How a Nanobody Meets a DUF739 Domain-Containing Protein, Residue by Residue

The target is a DUF739 domain-containing protein from Eubacteriales, and the sequence used here may be one domain of it.

Target sequence: MNKQLLQSYIVKYDGNQKNLAEALGISLSRLNAKMNCYGGAEFTQSEMAFIKARYGLGDEEFNQIFFANLVS

Starting nanobody, numbered straight along the chain as shown: QVQLQESGGGLVQAGGSLRLSCVASGRSISDDIMVWFRQAPGKERKFVAAIARTITLYAESVKGRFTISRDNAKNTVHLQMNSLKPEDTAVYYCHSSPRDTDDEYWGKGTQVTVSS

A model of the two together, with the target as the first chain:
Amino acid sequence: MNKQLLQSYIVKYDGNQKNLAEALGISLSRLNAKMNCYGGAEFTQSEMAFIKARYGLGDEEFNQIFFANLVS
Amino acid sequence: QVQLQESGGGLVQAGGSLRLSCVASGRSISDDIMVWFRQAPGKERKFVAAIARTITLYAESVKGRFTISRDNAKNTVHLQMNSLKPEDTAVYYCHSSPRDTDDEYWGKGTQVTVSS
């Protein structure tokens, strides 16, 4: 996952991580853990789909954020 | 053991309506992110609609025609599908993301077929 790219969309559309966490219905600390991969935390398919829809991401942008490690 | 069960699919003519239900057992889904995905034969699984708390989001192709809702008393999520088109033909899957874990739960899917 490309944390820096996701953070840029968060700032643009939600202003901060807290607002995205509220939209997802998870705690800010849990969102932060997923963004930093703490303890193996990962975004689920529903969370990724929600973010894609919320920020209006195209397939290319979505893959650059969430699947950059799988595209080399 | 957590289970999601979709129902309400079937064969319908274009312009018709269907209402899908996804009933959860084994845990409450009231705080989950609930998403409907769909998958047409030979295609990738695609997002249809999501509900998180009171926030709803829709794929552009279904906006204005589909409505997602949650009935927490019945532990159920619905997808009201109006003005159906042949391109809506797919297997529809319910997916649950718990608030407090990274677990994911999938339903078995329900077939929706829209004839022209």

Everything said here about binding, structures and outcomes alike, comes from computed predictions and not from measurement.

The first step makes the substitution Leu57→Lys in CDR2, the second of the nanobody's three binding loops. The predicted complex of the starting design is too uncertain to say what Leu57 touches. The substitution replaces an oily side chain with a long, positively charged one. Predicted binding is weaker, so Leu57 stays in the working design. The variant's complex is just as uncertain, and no contact explains the result. The loss of an apolar side chain may contribute, but that is only an inference.

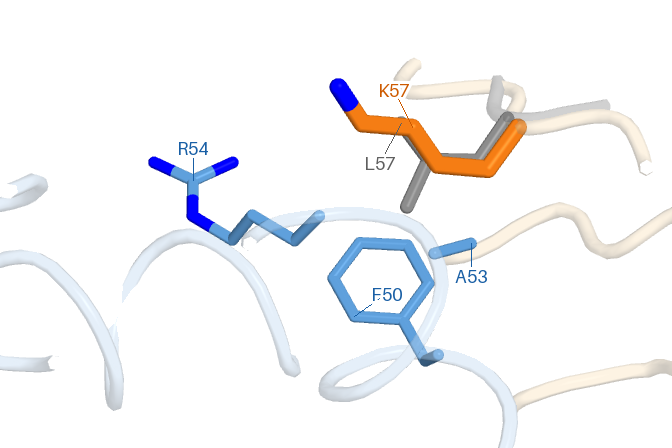
Close-up of Leu57→Lys, with the old side chain in gray, the new one in orange and the target's Phe50, Ala53 and Arg54 in blue. Each close-up shows one of several predicted models, with close polar atoms joined by dashes; the text follows the consensus of the predictions, so the two can differ.

The second step returns to the same CDR2 position with Leu57→Pro. The starting design is still the working design, so the contacts of Leu57 remain unknown. Proline is also apolar, but it is more compact than leucine and it stiffens the backbone. Predicted affinity decreases, and the substitution is not carried forward. Again the complex is not predicted clearly enough to show contacts. The stiffer backbone may disturb the loop, though nothing in the model confirms it.

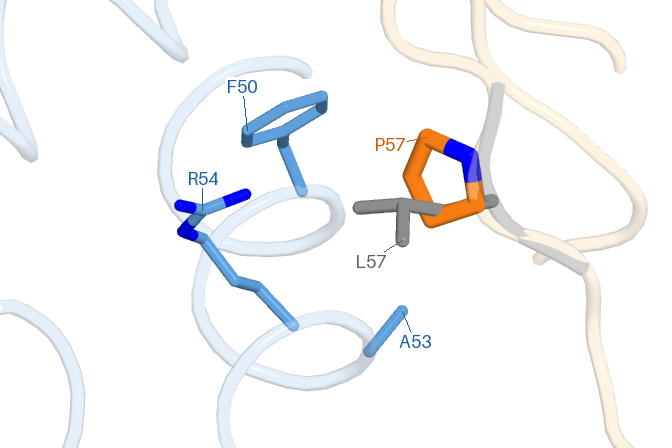
Close-up of Leu57→Pro, with the target's Phe50, Ala53 and Arg54 drawn.

The third step combines two substitutions, Ile55→Thr + Asp103→Leu. Position 55 is in CDR2 and position 103 is in CDR3, the third binding loop. Neither original residue has contacts that can be read from the uncertain starting complex. One substitution makes an apolar side chain more polar, and the other makes a charged side chain apolar. Predicted binding is unchanged, and the working design stays as it was. In the variant, the binder's Thr55 rests against the target's Phe50, while Leu103 only grazes the target's Thr44. These contacts do not explain the level result, and the pair cannot show whether one substitution offsets the other.

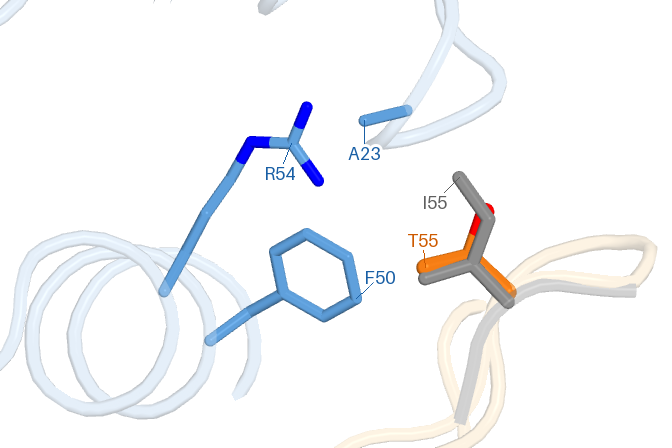
Close-up of Ile55→Thr, with the target's Ala23, Phe50 and Arg54 drawn.

The fourth step is His95→Ser, at the start of CDR3. What His95 does at the interface is unknown, because the working design still has no clearly predicted complex. Serine is much smaller than histidine and carries a hydroxyl group. Predicted binding is improved, and Ser95 enters the working design. The new side chain forms a hydrogen bond with the target's Ser46. A small polar residue probably suits this polar spot on the target better than a bulky ring does.

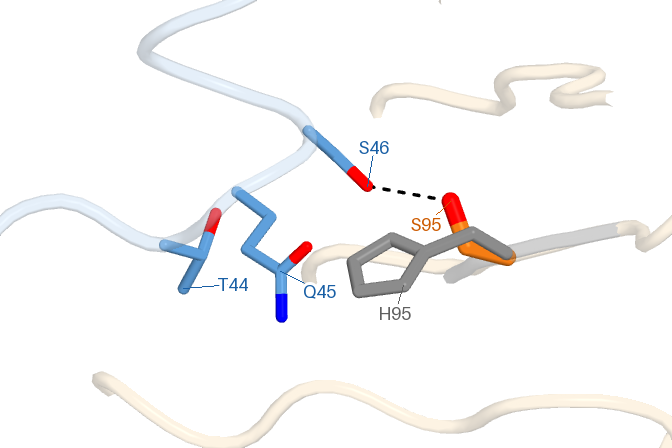
Close-up of His95→Ser, with the target's Thr44, Gln45 and Ser46 drawn.

The fifth step pairs Ala52→Thr in CDR2 with Asp102→Ser in CDR3. In the working design, Ala52 sits against the target's Phe50. Asp102 forms salt bridges with the target's Arg30 and Lys34, and its side chain also hydrogen-bonds to the backbone of the target's Glu42. Predicted affinity increases by a large margin, and both substitutions are carried forward. Thr52 keeps the contact with Phe50, adds one with the target's Leu24, and hydrogen-bonds to the backbone of the target's Ala23. Ser102 gives up the salt bridges but keeps hydrogen bonds to Arg30 and to the backbone of Glu42. Elsewhere, the binder's Thr54 gains side-chain hydrogen bonds to the backbone of Glu22 and Ala23, and the backbone of Thr101 gains one to Arg30. The hydroxyl that threonine adds at position 52 may be part of the reason, but the two substitutions came together and the gain cannot be divided between them.

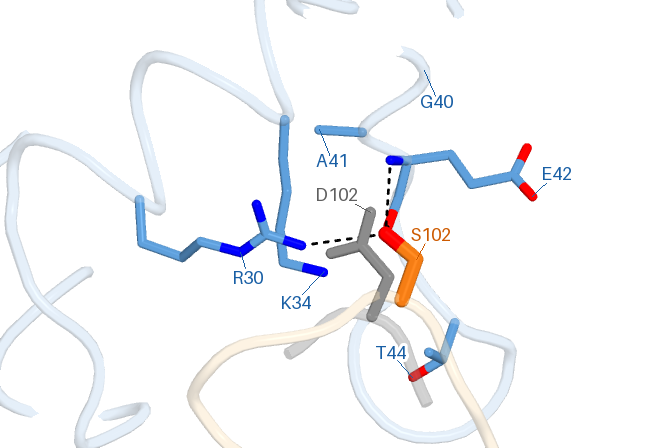
Close-up of Asp102→Ser, with the target's Arg30, Lys34, Gly40, Ala41, Glu42 and Thr44 drawn.

The sixth step tests position 95 again with Ser95→Gly. In the working design, Ser95 hydrogen-bonds to the target's Ser46. Glycine has no side chain with which to make that bond. Predicted binding is far weaker, so Ser95 is kept. The variant no longer yields a clearly placed complex. The missing hydroxyl is the likely reason, since it is what gave this position its polar contact.

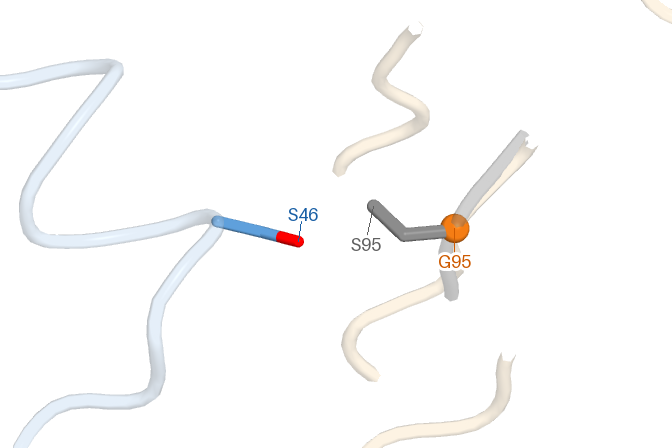
Close-up of Ser95→Gly, with the target's Ser46 drawn.

The seventh step joins two CDR3 substitutions, Thr101→Ala + Asp103→Asn. Thr101 reaches the target's Arg30 and Lys34 through hydrogen bonds from its backbone, not its side chain. Asp103 makes only slight contact with the target's Thr44. Predicted binding is reduced, and neither substitution is kept. Ala101 retains the backbone hydrogen bond to Lys34 but loses the one to Arg30. Asn103 touches Thr44 as lightly as the aspartate did. The neighboring Glu104 of the binder also loses its hydrogen bond to Thr44. These losses fit the weaker prediction, but they cannot be assigned to one substitution or the other.

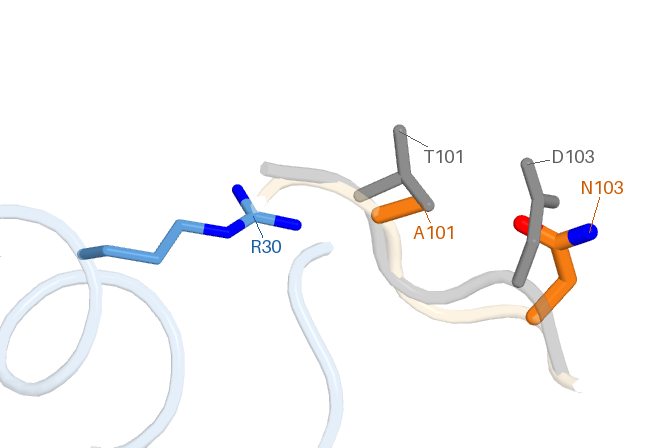
Close-up of Thr101→Ala and Asp103→Asn, with the target's Arg30 drawn.

The eighth step is Ser102→Gly. The side chain of Ser102 hydrogen-bonds to the target's Arg30 and to the backbone of its Glu42. Predicted affinity decreases sharply, and the working design keeps its serine. Gly102 has only faint contact with the target's Arg30 and Thr44, and the backbone hydrogen bond from the binder's Thr101 to Lys34 disappears as well. With no side chain, glycine cannot replace the two hydrogen bonds of the serine, which probably accounts for much of the drop.

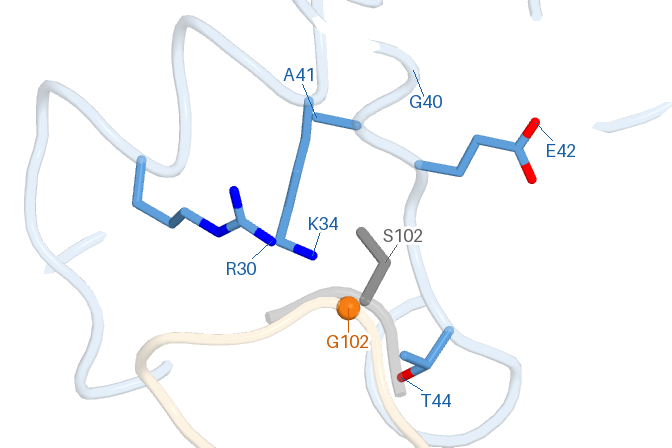
Close-up of Ser102→Gly, with the target's Arg30, Lys34, Gly40, Ala41, Glu42 and Thr44 drawn.

The ninth step places an apolar side chain at position 103, with Asp103→Val. The aspartate has only a light touch on the target's Thr44. Predicted binding is weaker, and Asp103 remains. Val103 touches Thr44 just as lightly, so the contacts offer no explanation for the change.

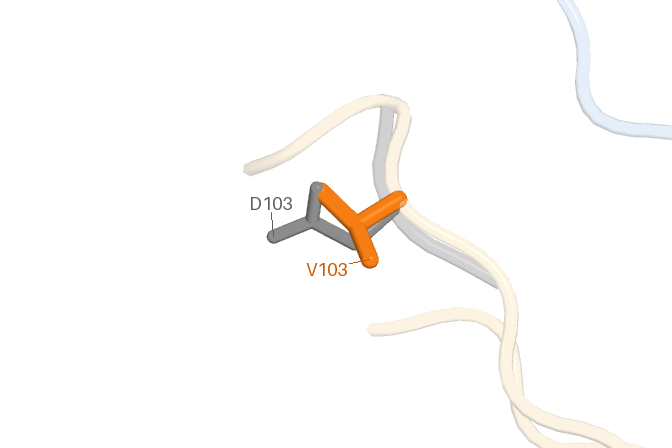
Close-up of Asp103→Val, where no target residue is close enough to be drawn.

The tenth step is Thr52→Tyr, back in CDR2. Thr52 hydrogen-bonds to the backbone of the target's Ala23 and lies against Leu24 and Phe50. Tyrosine also has a hydroxyl, but it sits on a large aromatic ring. The result is a large fall in predicted affinity, and Thr52 stays. The variant has no clearly predicted complex, so its contacts cannot be read. The likely problem is size, with the ring too bulky for a place that threonine fills.

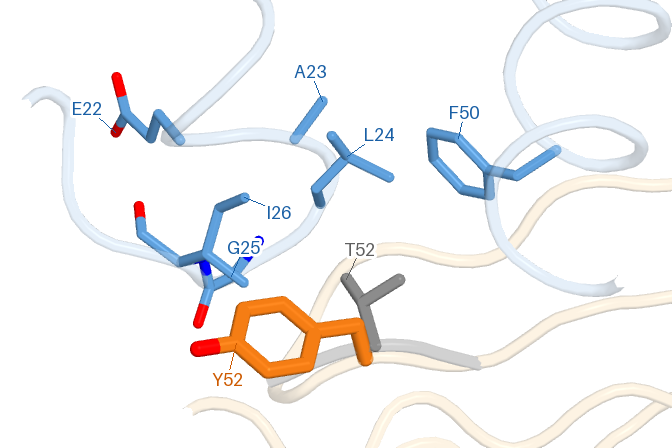
Close-up of Thr52→Tyr, with the variant laid onto the earlier design's pose and the target's Glu22, Ala23, Leu24, Gly25, Ile26 and Phe50 drawn.

The eleventh step is Arg53→Ser, next door in CDR2. Arg53 has only marginal contact with the target's Gly25. The substitution removes a long, positively charged side chain. Predicted binding is unchanged, and the working design keeps Arg53. Ser53 has the same marginal contact with Gly25. A side chain that does so little at the interface probably has little to lose.

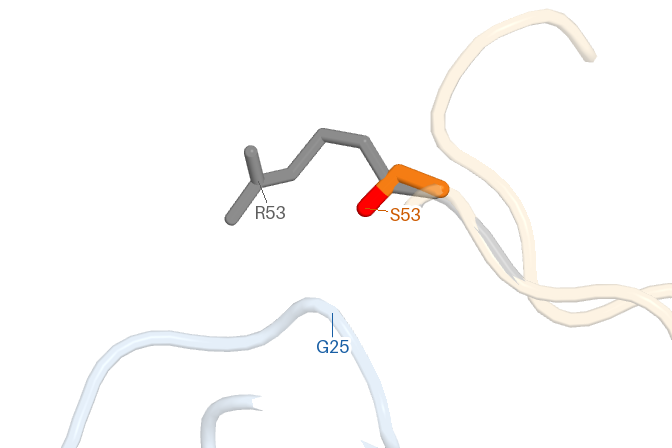
Close-up of Arg53→Ser, with the target's Gly25 drawn.

The twelfth step returns to position 57 with Leu57→Val. The complex is now predicted clearly enough to show Leu57 lying against the target's Phe50, Ala53 and Arg54. Valine is apolar too, but shorter. Predicted binding is reduced, so the leucine is retained. Val57 still meets Phe50 and Ala53 but no longer reaches Arg54. The shorter side chain probably covers less of this surface.

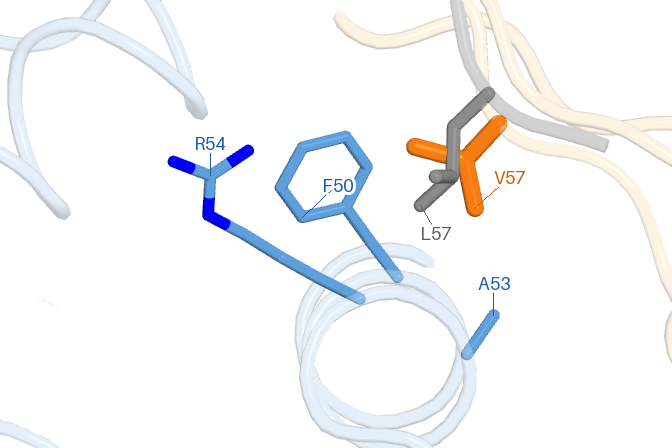
Close-up of Leu57→Val, with the target's Phe50, Ala53 and Arg54 drawn.

The thirteenth step moves to CDR1, the first binding loop, with Ile33→Met. Ile33 sits against the target's Leu24 and Glu47. Methionine is also apolar, but longer and more flexible. Predicted binding is stronger, and Met33 joins the working design. It keeps both earlier contacts and adds the target's Ser46 and Phe50. In CDR3, the binder's Arg99 now meets the target's Ile26, and Ser102 meets Glu42. The extra reach of methionine is a reasonable explanation.

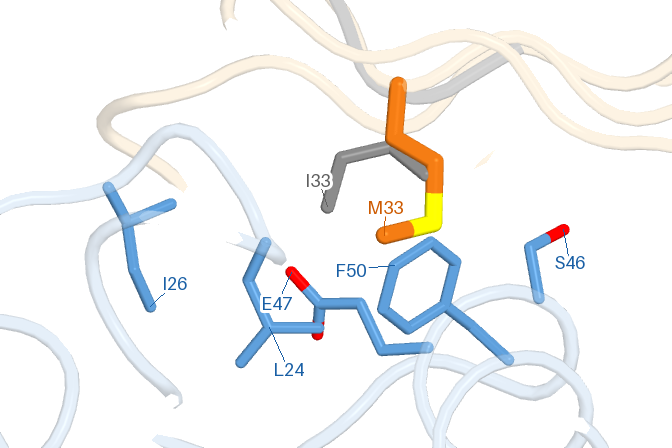
Close-up of Ile33→Met, with the target's Leu24, Ile26, Ser46, Glu47 and Phe50 drawn.

The fourteenth step is Ser97→Tyr in CDR3. Ser97 both hydrogen-bonds to the target's Thr44 and rests against it. Tyrosine keeps a hydroxyl but adds a large ring. Predicted affinity is far lower, and Ser97 is kept. No clear complex is predicted for the variant. The ring is probably too large for the space that serine occupies.

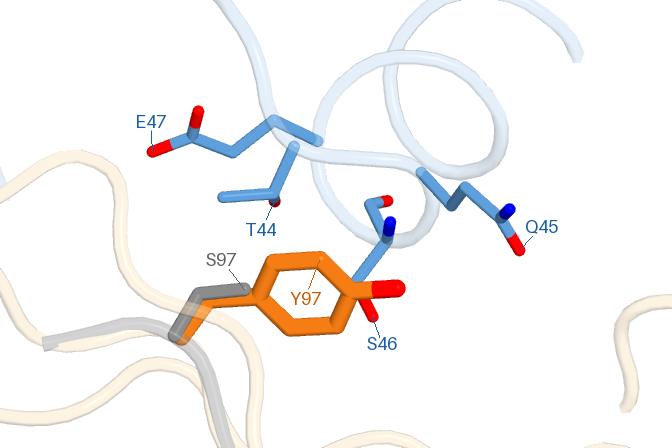
Close-up of Ser97→Tyr, with the variant laid onto the earlier design's pose and the target's Thr44, Gln45, Ser46 and Glu47 drawn.

The fifteenth step is Thr54→Tyr in CDR2. The side chain of Thr54 hydrogen-bonds to the backbone of the target's Glu22 and Ala23, and it also lies against Glu22. Predicted binding is unchanged, and the working design keeps its threonine. Tyr54 loses both hydrogen bonds but still lies against Glu22. The larger aromatic surface may make up for the lost bonds, though the contacts alone do not prove it.

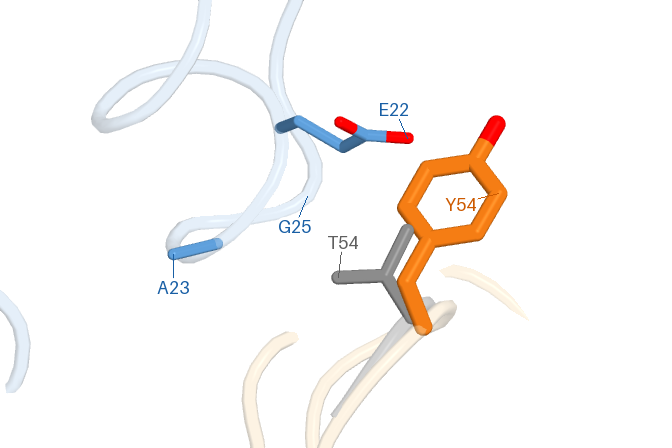
Close-up of Thr54→Tyr, with the target's Glu22, Ala23 and Gly25 drawn.

The sixteenth step is Asp31→Arg in CDR1, which reverses the charge. Asp31 has only a glancing contact with the target's Gly25. Predicted affinity stays level, and Asp31 is kept. Arg31 has the same glancing contact, so even a full change of charge seems to matter little here.

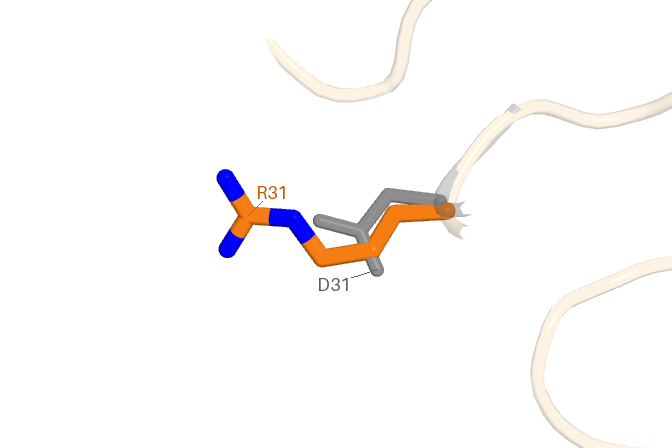
Close-up of Asp31→Arg, where no target residue is close enough to be drawn.

The seventeenth step combines Ser95→Leu + Ser97→Asn in CDR3. Ser95 hydrogen-bonds to the target's Ser46, while Ser97 hydrogen-bonds to Thr44 and rests against it. Predicted binding is much weaker, and neither substitution is carried forward. Leu95 only brushes Ser46, and Asn97 has weak contact with Thr44, Ser46 and Glu47. The binder's Asp100 gains a hydrogen bond to the backbone of the target's Ser27. Against that, Met33 loses Glu47, Val35 loses Ser46, and Arg99 loses Ile26. Leucine cannot form the hydrogen bond that Ser95 makes, which probably contributes, but the pair does not reveal how much each substitution costs.

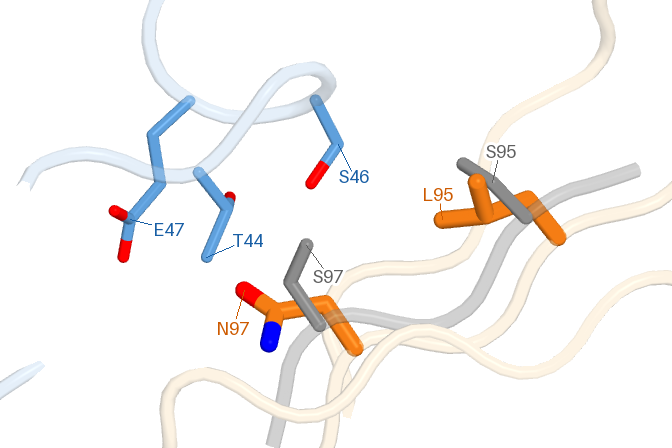
Close-up of Ser95→Leu and Ser97→Asn, with the target's Thr44, Ser46 and Glu47 drawn.

The best design overall is therefore the working design from the thirteenth step. It differs from the start by Ile33→Met, Ala52→Thr, His95→Ser and Asp102→Ser. Its predicted affinity is far higher than that of the starting design, and its complex is now predicted with confidence.

Final nanobody sequence: QVQLQESGGGLVQAGGSLRLSCVASGRSISDDMMVWFRQAPGKERKFVAAITRTITLYAESVKGRFTISRDNAKNTVHLQMNSLKPEDTAVYYCSSSPRDTSDEYWGKGTQVTVSS

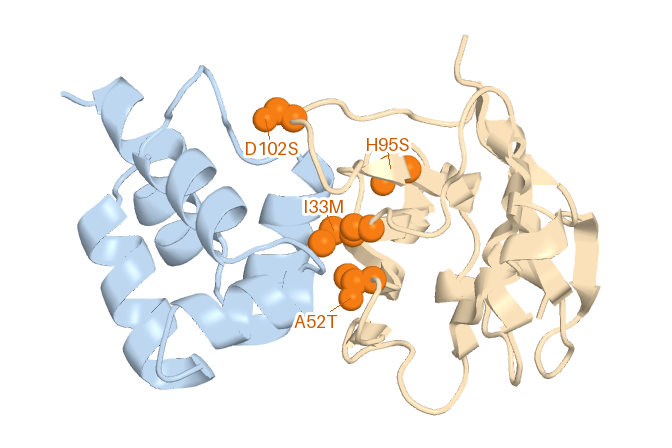
The whole final complex, with the target in pale blue, the binder in pale orange and the side chains that differ from the start as orange spheres.

Taken together, the predictions favor a binder that joins an apolar center to a set of small polar contacts. The center is the target's Phe50, with Leu24 and Ala53 nearby. At position 57 they favor leucine, since lysine, proline and valine all give weaker predicted binding. At position 33 they favor a long, flexible apolar side chain, with methionine ahead of isoleucine. Position 52 appears to want threonine, which combines modest size with a hydrogen bond to the backbone of Ala23. Tyrosine there is strongly disfavored, while the advantage over alanine was seen only together with the change at position 102.

In CDR3, the predictions favor small side chains with a hydroxyl. Ser95 meets the target's Ser46, and histidine, glycine and, in a pair, leucine all do worse there. Ser97 meets Thr44, where tyrosine is strongly disfavored and asparagine fared badly in a pair. Ser102 serves Arg30 and the backbone of Glu42. Glycine is a poor replacement for it, and the gain over aspartate came only alongside Thr52.

Other positions are more tolerant or less clear. Arg53 and Asp31 can change with little predicted effect, and position 54 accepts either threonine or tyrosine. Valine at position 103 weakens predicted binding for no visible reason, so aspartate is the safer choice there. The main things to avoid are large rings at positions 52 and 97, the loss of the hydroxyl at 95 or 102, and a shortened or charged side chain at 57.